# Engineering an antibody Fv against a viral tail protein

The target is a tail protein from a viral metagenome.

Target sequence: MVDALLKPIQKARIHNIAVSSGADFLATDLSPSKPPTLFRVMISVDTATRFSAYLIFNGADVVISHFNQGIDLVANCLYIFDILVGSLDTINFIVDDDVTINDFTVQEITAGTQ

Starting Fv, numbered sequentially along each chain: VH: QVQLQQSRAELARPGASVKMSCKASGYNILLGTMQWVKQRPGQALEWIGYIQLAIDSVKNNQKFKDKATLTADKSSSTAYMQLSSLTSDDSAVYYCARWRTAEDYWGQGTTLTVSS VL: DIVLTQSPAILSVTPGDSVSLSCRASQSVKEVLHWYQQRSHESPRLLITYASKLASGIPSRFSGNGSGTDFTLNINSVETEDFGMYFCQQNLRLPDTFGGGTKLEIK

All structures and binding effects here are computed predictions, and experiments might show otherwise.

## Design 1: heavy-chain T101R, light-chain Y50W and L92R

These substitutions leave the Fv a weaker predicted binder than the starting design. In that parent, heavy-chain Thr101 hydrogen-bonds through its backbone to target Asp24 and rests against target Ala27. Light-chain Leu92 lies on target Ala18, while light-chain Tyr50 has no lasting contact. The variant cannot be placed reliably, so the cause is unclear. The parent, always the best design so far, is kept.

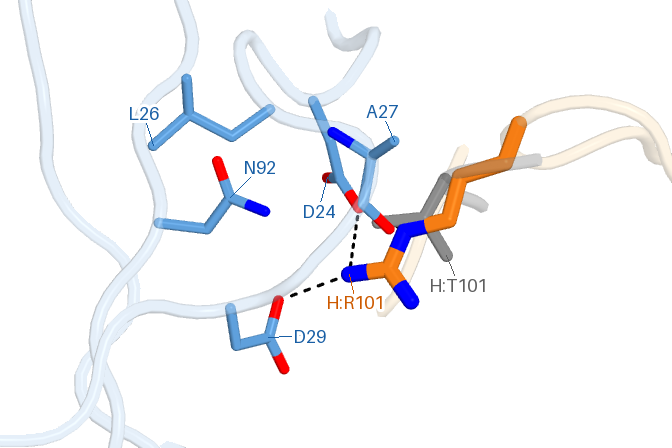
Heavy-chain T101R is shown with the old side chain gray, the new one orange, and target Asp24, Leu26, Ala27 and Asp29 blue. Each close-up shows one of several predicted models, with close polar atoms joined by dashes; some don't hold up in repeat predictions, and the text doesn't count them.

## Design 2: heavy-chain L30V and T101R

Bearing this pair, the Fv is predicted to bind less strongly than the parent, which stays. Heavy-chain Leu30 only grazes target Tyr54 and Val62, and the variant's contacts are uncertain. T101R now appears in both weaker designs, suggesting that a long, charged side chain fits poorly beside target Ala27, although neither design isolates it.

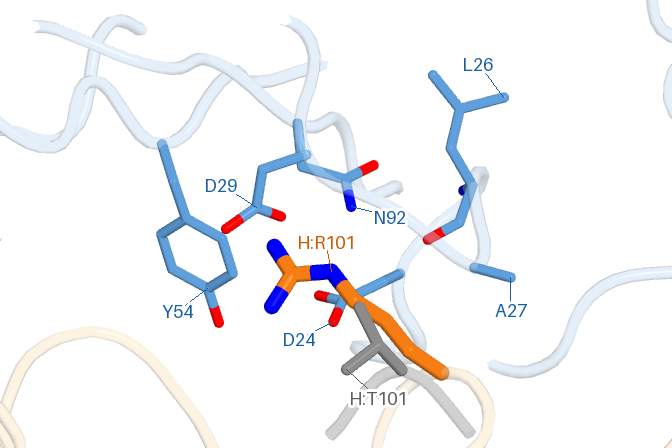
Heavy-chain T101R is overlaid on the parent's pose near target Asp24, Ala27 and Asp29.

## Design 3: heavy-chain L30W

Variant L30W has lower predicted affinity than the parent and is dropped. Since leucine only brushes target Tyr54 and Val62, a larger side chain could in principle bury more surface. The rigid indole may instead disturb the CDR-H1 loop, but no dependable structure is available to confirm this.

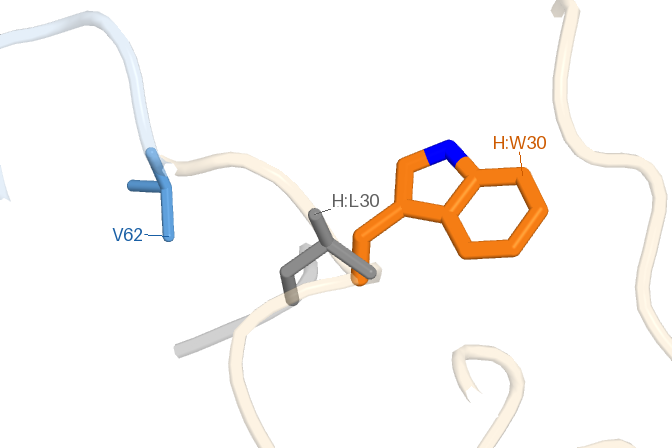
Heavy-chain L30W is overlaid on the parent's pose beside target Val62.

## Design 4: heavy-chain Q52V, light-chain L92K

With these substitutions, predicted binding deteriorates, and the parent stands. Valine cannot reproduce the hydrogen bond from heavy-chain Gln52 to target Tyr54, and lysine puts a charge where light-chain Leu92 meets the nonpolar target Ala18. Either could be costly, but the variant's placement is unresolved.

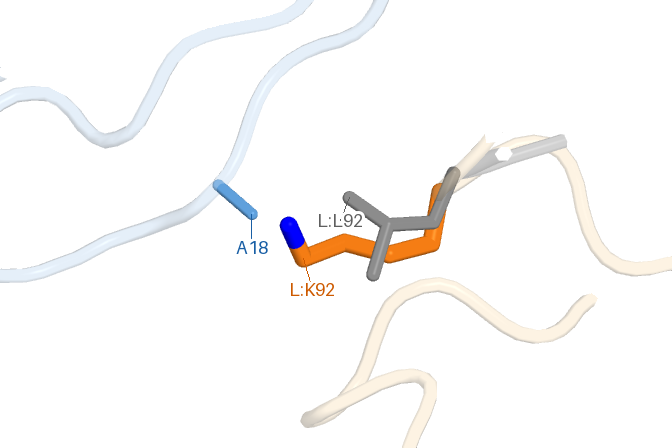
Light-chain L92K is overlaid on the parent's pose beside target Ala18.

## Design 5: heavy-chain L30A, A54K and K59Y

This combination is expected to be highly detrimental to binding and is discarded. Heavy-chain Leu30 and Lys59 make only marginal contacts, whereas heavy-chain Ala54 nestles against target Tyr54 and Ile64. A lysine on that largely hydrophobic surface is a plausible culprit, though the new contacts cannot be established.

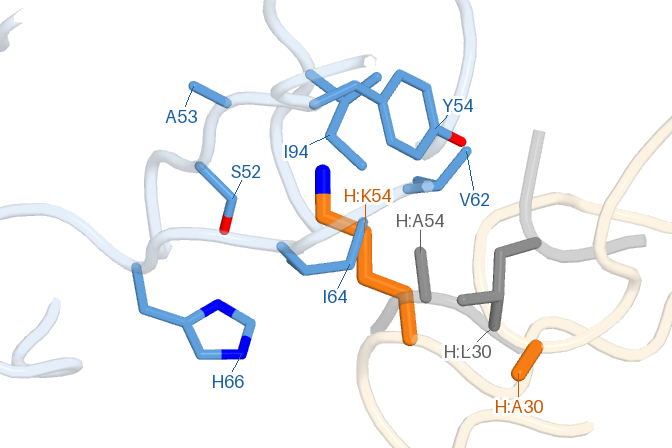
Heavy-chain A54K and L30A are overlaid on the parent's pose near target Tyr54, Val62 and Ile64.

## Design 6: heavy-chain Y50F and T101Q

Y50F and T101Q make the Fv a stronger predicted binder. Lacking the tyrosine hydroxyl, heavy-chain Phe50 gives up hydrogen bonding to target Ser21 and simply leans against it.

Where threonine bonded to target Asp24 through its backbone, heavy-chain Gln101 hydrogen-bonds to target Asp24, Asp29 and the Leu26 backbone, and still touches target Ala27. A neutral amide that both donates and accepts hydrogen bonds seems well suited to this acidic loop. The substitutions cannot be credited separately, and both enter the new parent.

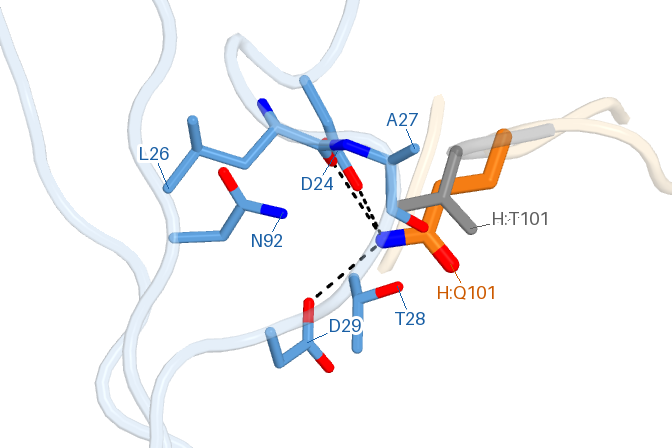
Heavy-chain T101Q is shown with target Asp24, Leu26, Ala27 and Asp29.

## Design 7: heavy-chain N28Y

Carrying N28Y, the Fv binds less strongly in the model, so asparagine stays. In the current parent, heavy-chain Asn28 hydrogen-bonds to the backbone of target Ala60 and contacts target Val62. Tyrosine merely rests on target Ala60, which apparently does not repay the loss of the compact amide's interactions.

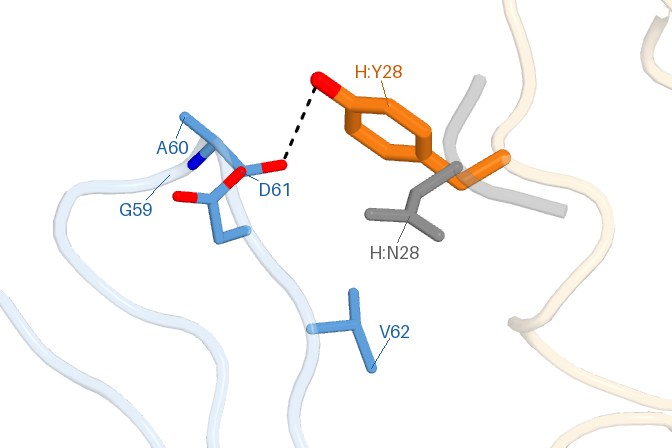
Heavy-chain N28Y is shown with target Ala60, Asp61 and Val62.

## Design 8: heavy-chain N28D, F50Y and R100K

This variant's computed affinity is far lower than the parent's, and it is set aside. Its structure is uncertain, but the chemistry shows how conservative changes might matter. Aspartate lacks the side-chain hydrogen-bond donor of heavy-chain Asn28, and F50Y restores the hydroxyl near target Ser21. Lysine keeps the charge of heavy-chain Arg100 but lacks the broad guanidinium group that pairs with target Asp24 and Asp29.

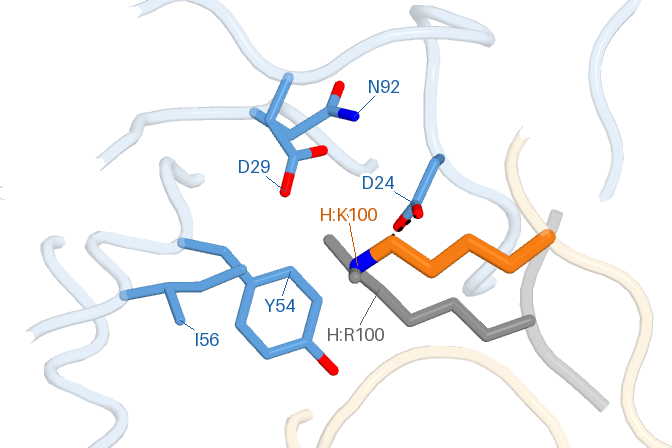
Heavy-chain R100K is shown with target Asp24, Asp29 and Tyr54.

## Design 9: heavy-chain G32M, T33N and K59Y

Predicted binding deteriorates sharply with these substitutions, and none is kept. In the parent, the heavy-chain Gly32 backbone bonds to target Tyr54, heavy-chain Thr33 touches target Gly22, and heavy-chain Lys59 now forms a salt bridge with target Asp97. Methionine may obstruct the close approach that glycine allows, and tyrosine cannot supply lysine's charge. Without a trustworthy model of the complex, both explanations remain tentative.

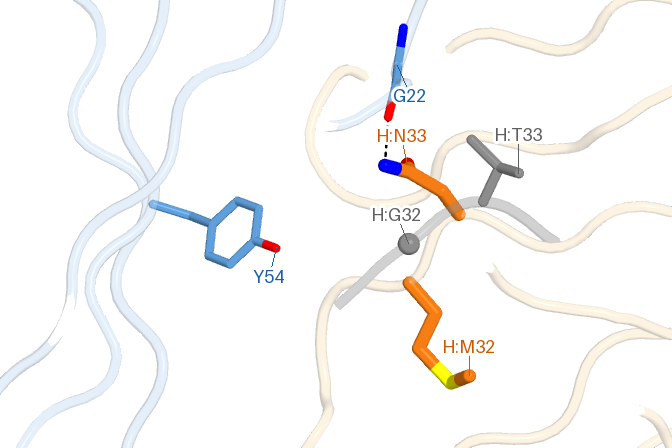
Heavy-chain T33N and G32M are shown with target Gly22 and Tyr54.

## Design 10: heavy-chain Q52R

Q52R is predicted to be highly beneficial for binding and is carried forward. Glutamine offered a hydrogen bond to target Tyr54. Heavy-chain Arg52 instead forms a salt bridge with target Asp24, bonds to the backbone of target Ser21 and Gly22, and lies along target Ile94.

Nearby, heavy-chain Phe50 gains contact with target Gly22, while heavy-chain Arg100 and Gln101 cede some contacts with target Asp24. The gain belongs to this single substitution, probably because arginine combines reach, positive charge and donors for the loop's backbone carbonyls.

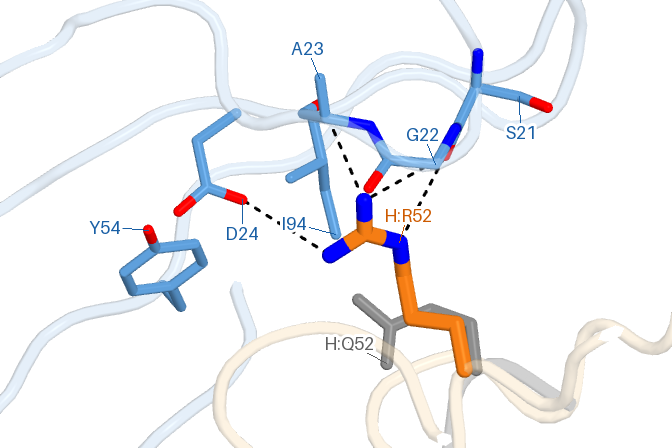
Heavy-chain Q52R is shown with target Ser21, Gly22, Asp24, Tyr54 and Ile94.

## Design 11: heavy-chain S57N, light-chain L94I and D96F

Together these yield a stronger predicted binder, which becomes the parent. Heavy-chain Asn57 hydrogen-bonds to the backbone of target Asp96, a residue that serine scarcely reached. Light-chain Phe96 settles against target Ser20, where aspartate had no stable partner, and light-chain Ile94 preserves leucine's backbone hydrogen bond and packing with target Asp98. Heavy-chain Ile55 loses touch with target Asp96.

The added contacts may explain the gain, as may removing a negative charge near an acidic surface.

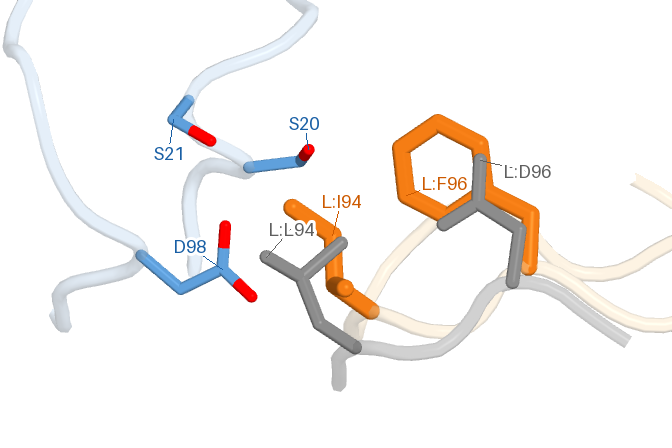
Light-chain L94I and D96F are shown with target Ser20, Ser21 and Asp98.

## Design 12: heavy-chain F50Y and W99T, light-chain I94S

Bearing these substitutions, the Fv is expected to bind far less strongly, so the parent is retained. Heavy-chain Tyr50 recovers its hydrogen bonds to target Ser21. However, heavy-chain Thr99 loses tryptophan's contact with target Ala23, and light-chain Ser94 hardly reaches target Asp98.

Among other shifts, heavy-chain Arg52 loses a bond that it makes in the parent to the target Ala23 backbone. The new hydrogen bonds apparently cannot offset these losses.

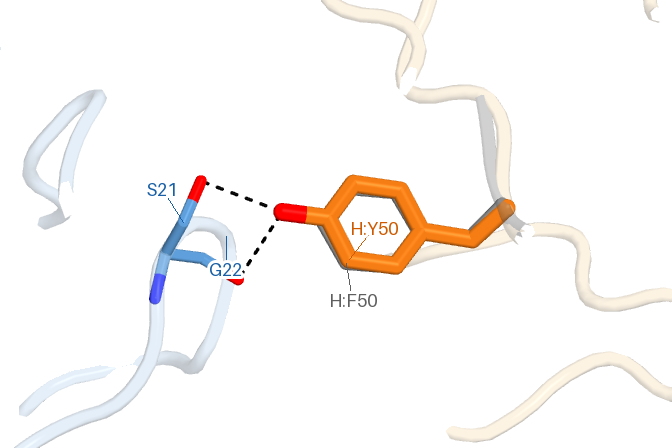
Heavy-chain F50Y is shown with target Ser21 and Gly22.

## Design 13: light-chain V29I and K30R

This variant has higher predicted affinity and replaces the parent. Neither original residue contacts the target consistently, nor does light-chain Ile29. Light-chain Arg30 reaches target Ile17 and hydrogen-bonds to the target Ala18 backbone. These visible contacts need not be the cause, since isoleucine could act indirectly by shaping CDR-L1.

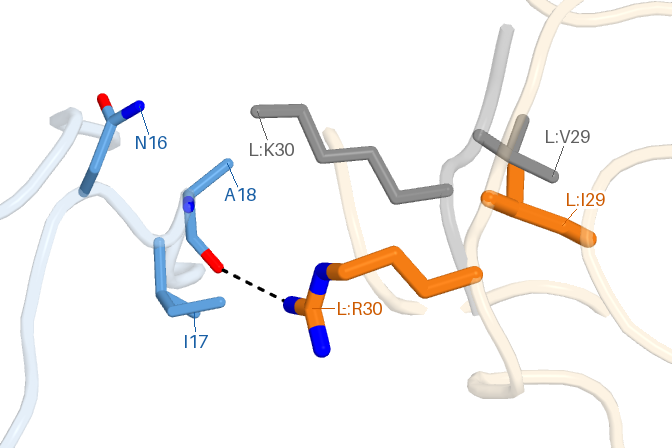
Light-chain K30R and V29I are shown with target Asn16, Ile17 and Ala18.

## Design 14: heavy-chain T33S and A54W, light-chain N91H

Modelled binding falls steeply with this set, which is rejected. In the parent, heavy-chain Thr33 meets target Gly22, heavy-chain Ala54 fits against target Tyr54 and Ile64, and light-chain Asn91 skims target Ser20. Tryptophan may be too bulky for alanine's place, but the variant has no reliable binding geometry in which to check this.

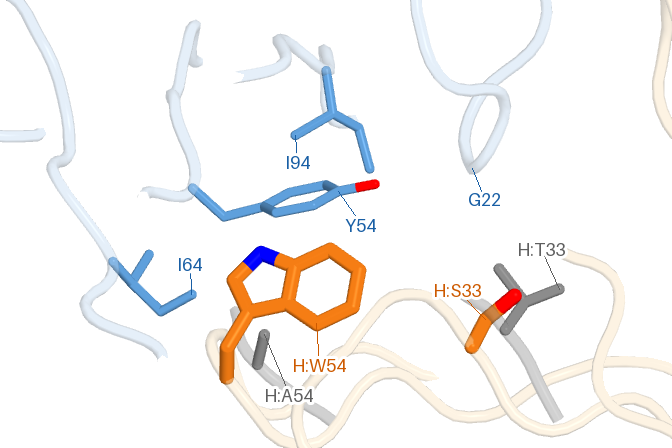
Heavy-chain A54W and T33S are shown with target Gly22, Tyr54 and Ile64.

## Design 15: heavy-chain A54Y and N57D

This pair is predicted to be very damaging to binding and is not adopted. Heavy-chain Tyr54 touches target Ile64 but loses alanine's contact with target Tyr54, and the backbones of heavy-chain Leu30 and Gly32 lose their bonds to that same target tyrosine. The larger ring seems to displace CDR-H1.

Heavy-chain Asp57 also forfeits asparagine's hydrogen bond to the target Asp96 backbone, perhaps because it lacks a side-chain donor and faces a like charge.

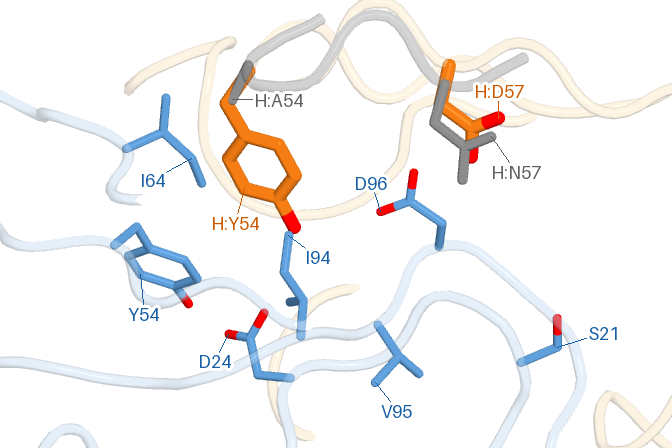
Heavy-chain A54Y and N57D are shown with target Tyr54, Ile64 and Asp96.

## Design 16: heavy-chain I55P and N57A, light-chain I94W

These substitutions leave a much weaker predicted binder, and the parent remains. Proline has no backbone NH, and heavy-chain Pro55 loses isoleucine's backbone bond to target Arg50 and its contact with target Ile94, though target Ile64 and His66 remain within reach.

Heavy-chain Ala57 disengages from target Asp96, and light-chain Trp94 touches target Asp98 without the former hydrogen bond. Heavy-chain Arg52 switches its salt bridge from target Asp24 to Asp96, suggesting that the disruption spreads beyond the substituted sites.

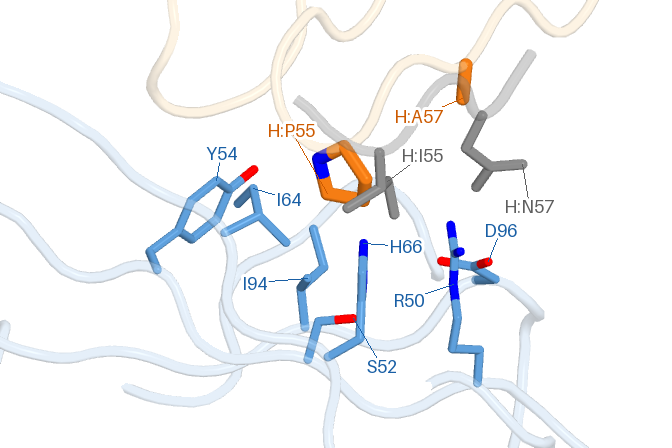
Heavy-chain I55P and N57A are shown with target Arg50, Ile64, His66, Ile94 and Asp96.

## Design 17: light-chain R30D

With R30D, the Fv is predicted to bind with about the same strength, and the parent is kept. Arginine's contact with target Ile17 and its bond to the target Ala18 backbone disappear, leaving aspartate just brushing Ala18. Tolerance of a charge reversal suggests that these contacts contribute little, and it cautions against crediting them for the gain in design 13.

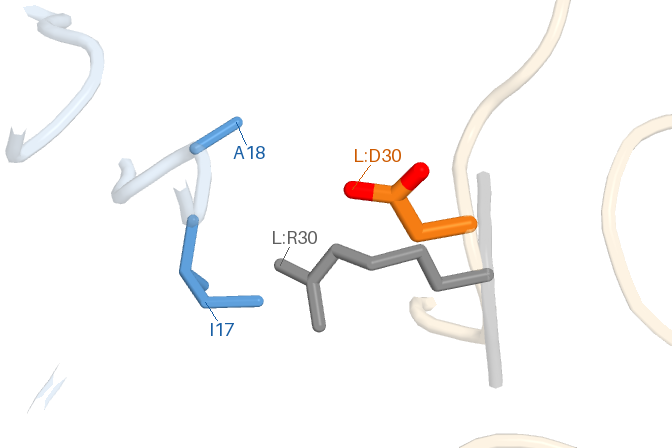
Light-chain R30D is shown with target Ile17 and Ala18.

## Design 18: heavy-chain T33N and R52Y

The computed affinity of this variant is lower, so it does not replace the parent. Heavy-chain Asn33 keeps contact with target Gly22 and adds a bond to the target Ser21 backbone. Heavy-chain Tyr52 lies against target Gly22 and Ile94 but lacks arginine's hydrogen bonds and its salt bridge to target Asp24. CDR-H1 also loses its backbone bonds to target Tyr54. The lost polar network probably outweighs the contacts gained.

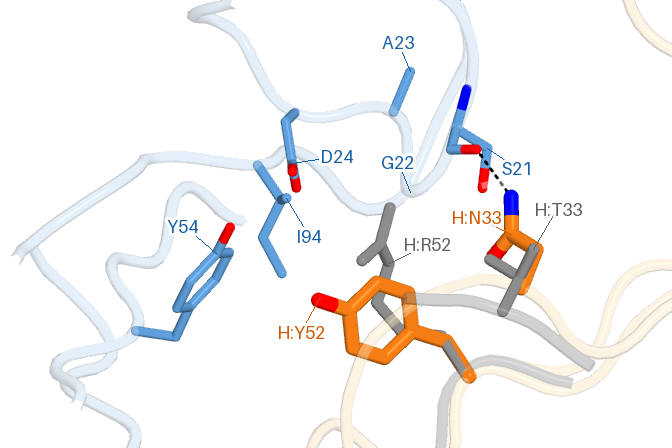
Heavy-chain R52Y and T33N are shown with target Ser21, Gly22, Asp24, Tyr54 and Ile94.

## The final design

Design 13 is the best overall, with a confidently modelled interface and far better predicted binding than the start. It carries heavy-chain Y50F, Q52R, S57N and T101Q, and light-chain V29I, K30R, L94I and D96F.

Final sequence: VH: QVQLQQSRAELARPGASVKMSCKASGYNILLGTMQWVKQRPGQALEWIGFIRLAIDNVKNNQKFKDKATLTADKSSSTAYMQLSSLTSDDSAVYYCARWRQAEDYWGQGTTLTVSS VL: DIVLTQSPAILSVTPGDSVSLSCRASQSIREVLHWYQQRSHESPRLLITYASKLASGIPSRFSGNGSGTDFTLNINSVETEDFGMYFCQQNLRIPFTFGGGTKLEIK

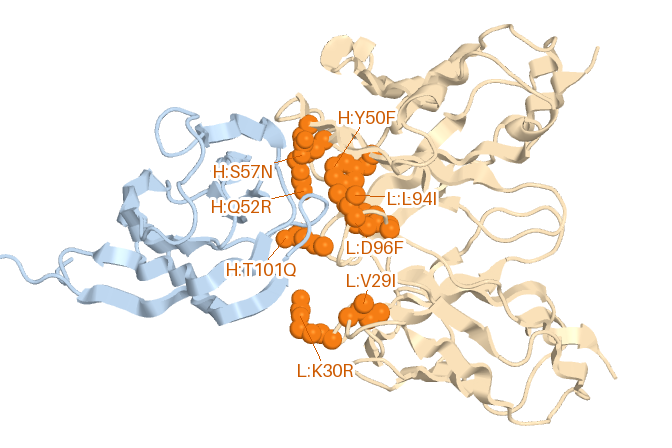
The final complex is shown with the target pale blue, the Fv pale orange, and side chains that differ from the start as orange spheres.

## What this target wants from a binder

The predictions favor positive charge and hydrogen-bond donors facing the target loop from Ser21 to Asp29. Heavy-chain Arg52 has the clearest support, with heavy-chain Arg100 and the neutral Gln101 completing the network. At target Asp96 and Asp97, the favored design places heavy-chain Asn57 and Lys59.

Against the target strands bearing Tyr54, Val62, Ile64 and Ile94, the models prefer a close fit: aliphatic heavy-chain Leu30, Leu31 and Ile55, small Gly32 and Ala54, and the short amide of Asn28. Hydrophobic heavy-chain Phe50 and light-chain Leu92, Ile94 and Phe96 cover neighboring surface, although none is tested alone. Light-chain position 30 accepts either charge.

The predictions argue directly against tryptophan at heavy-chain position 30 and tyrosine at 28. Less certainly, because the substitutions come in groups, they disfavor bulk at heavy-chain positions 32 and 54, proline at 55, aspartate at 28 or 57, arginine at 101, and replacement of heavy-chain Arg52 or Arg100.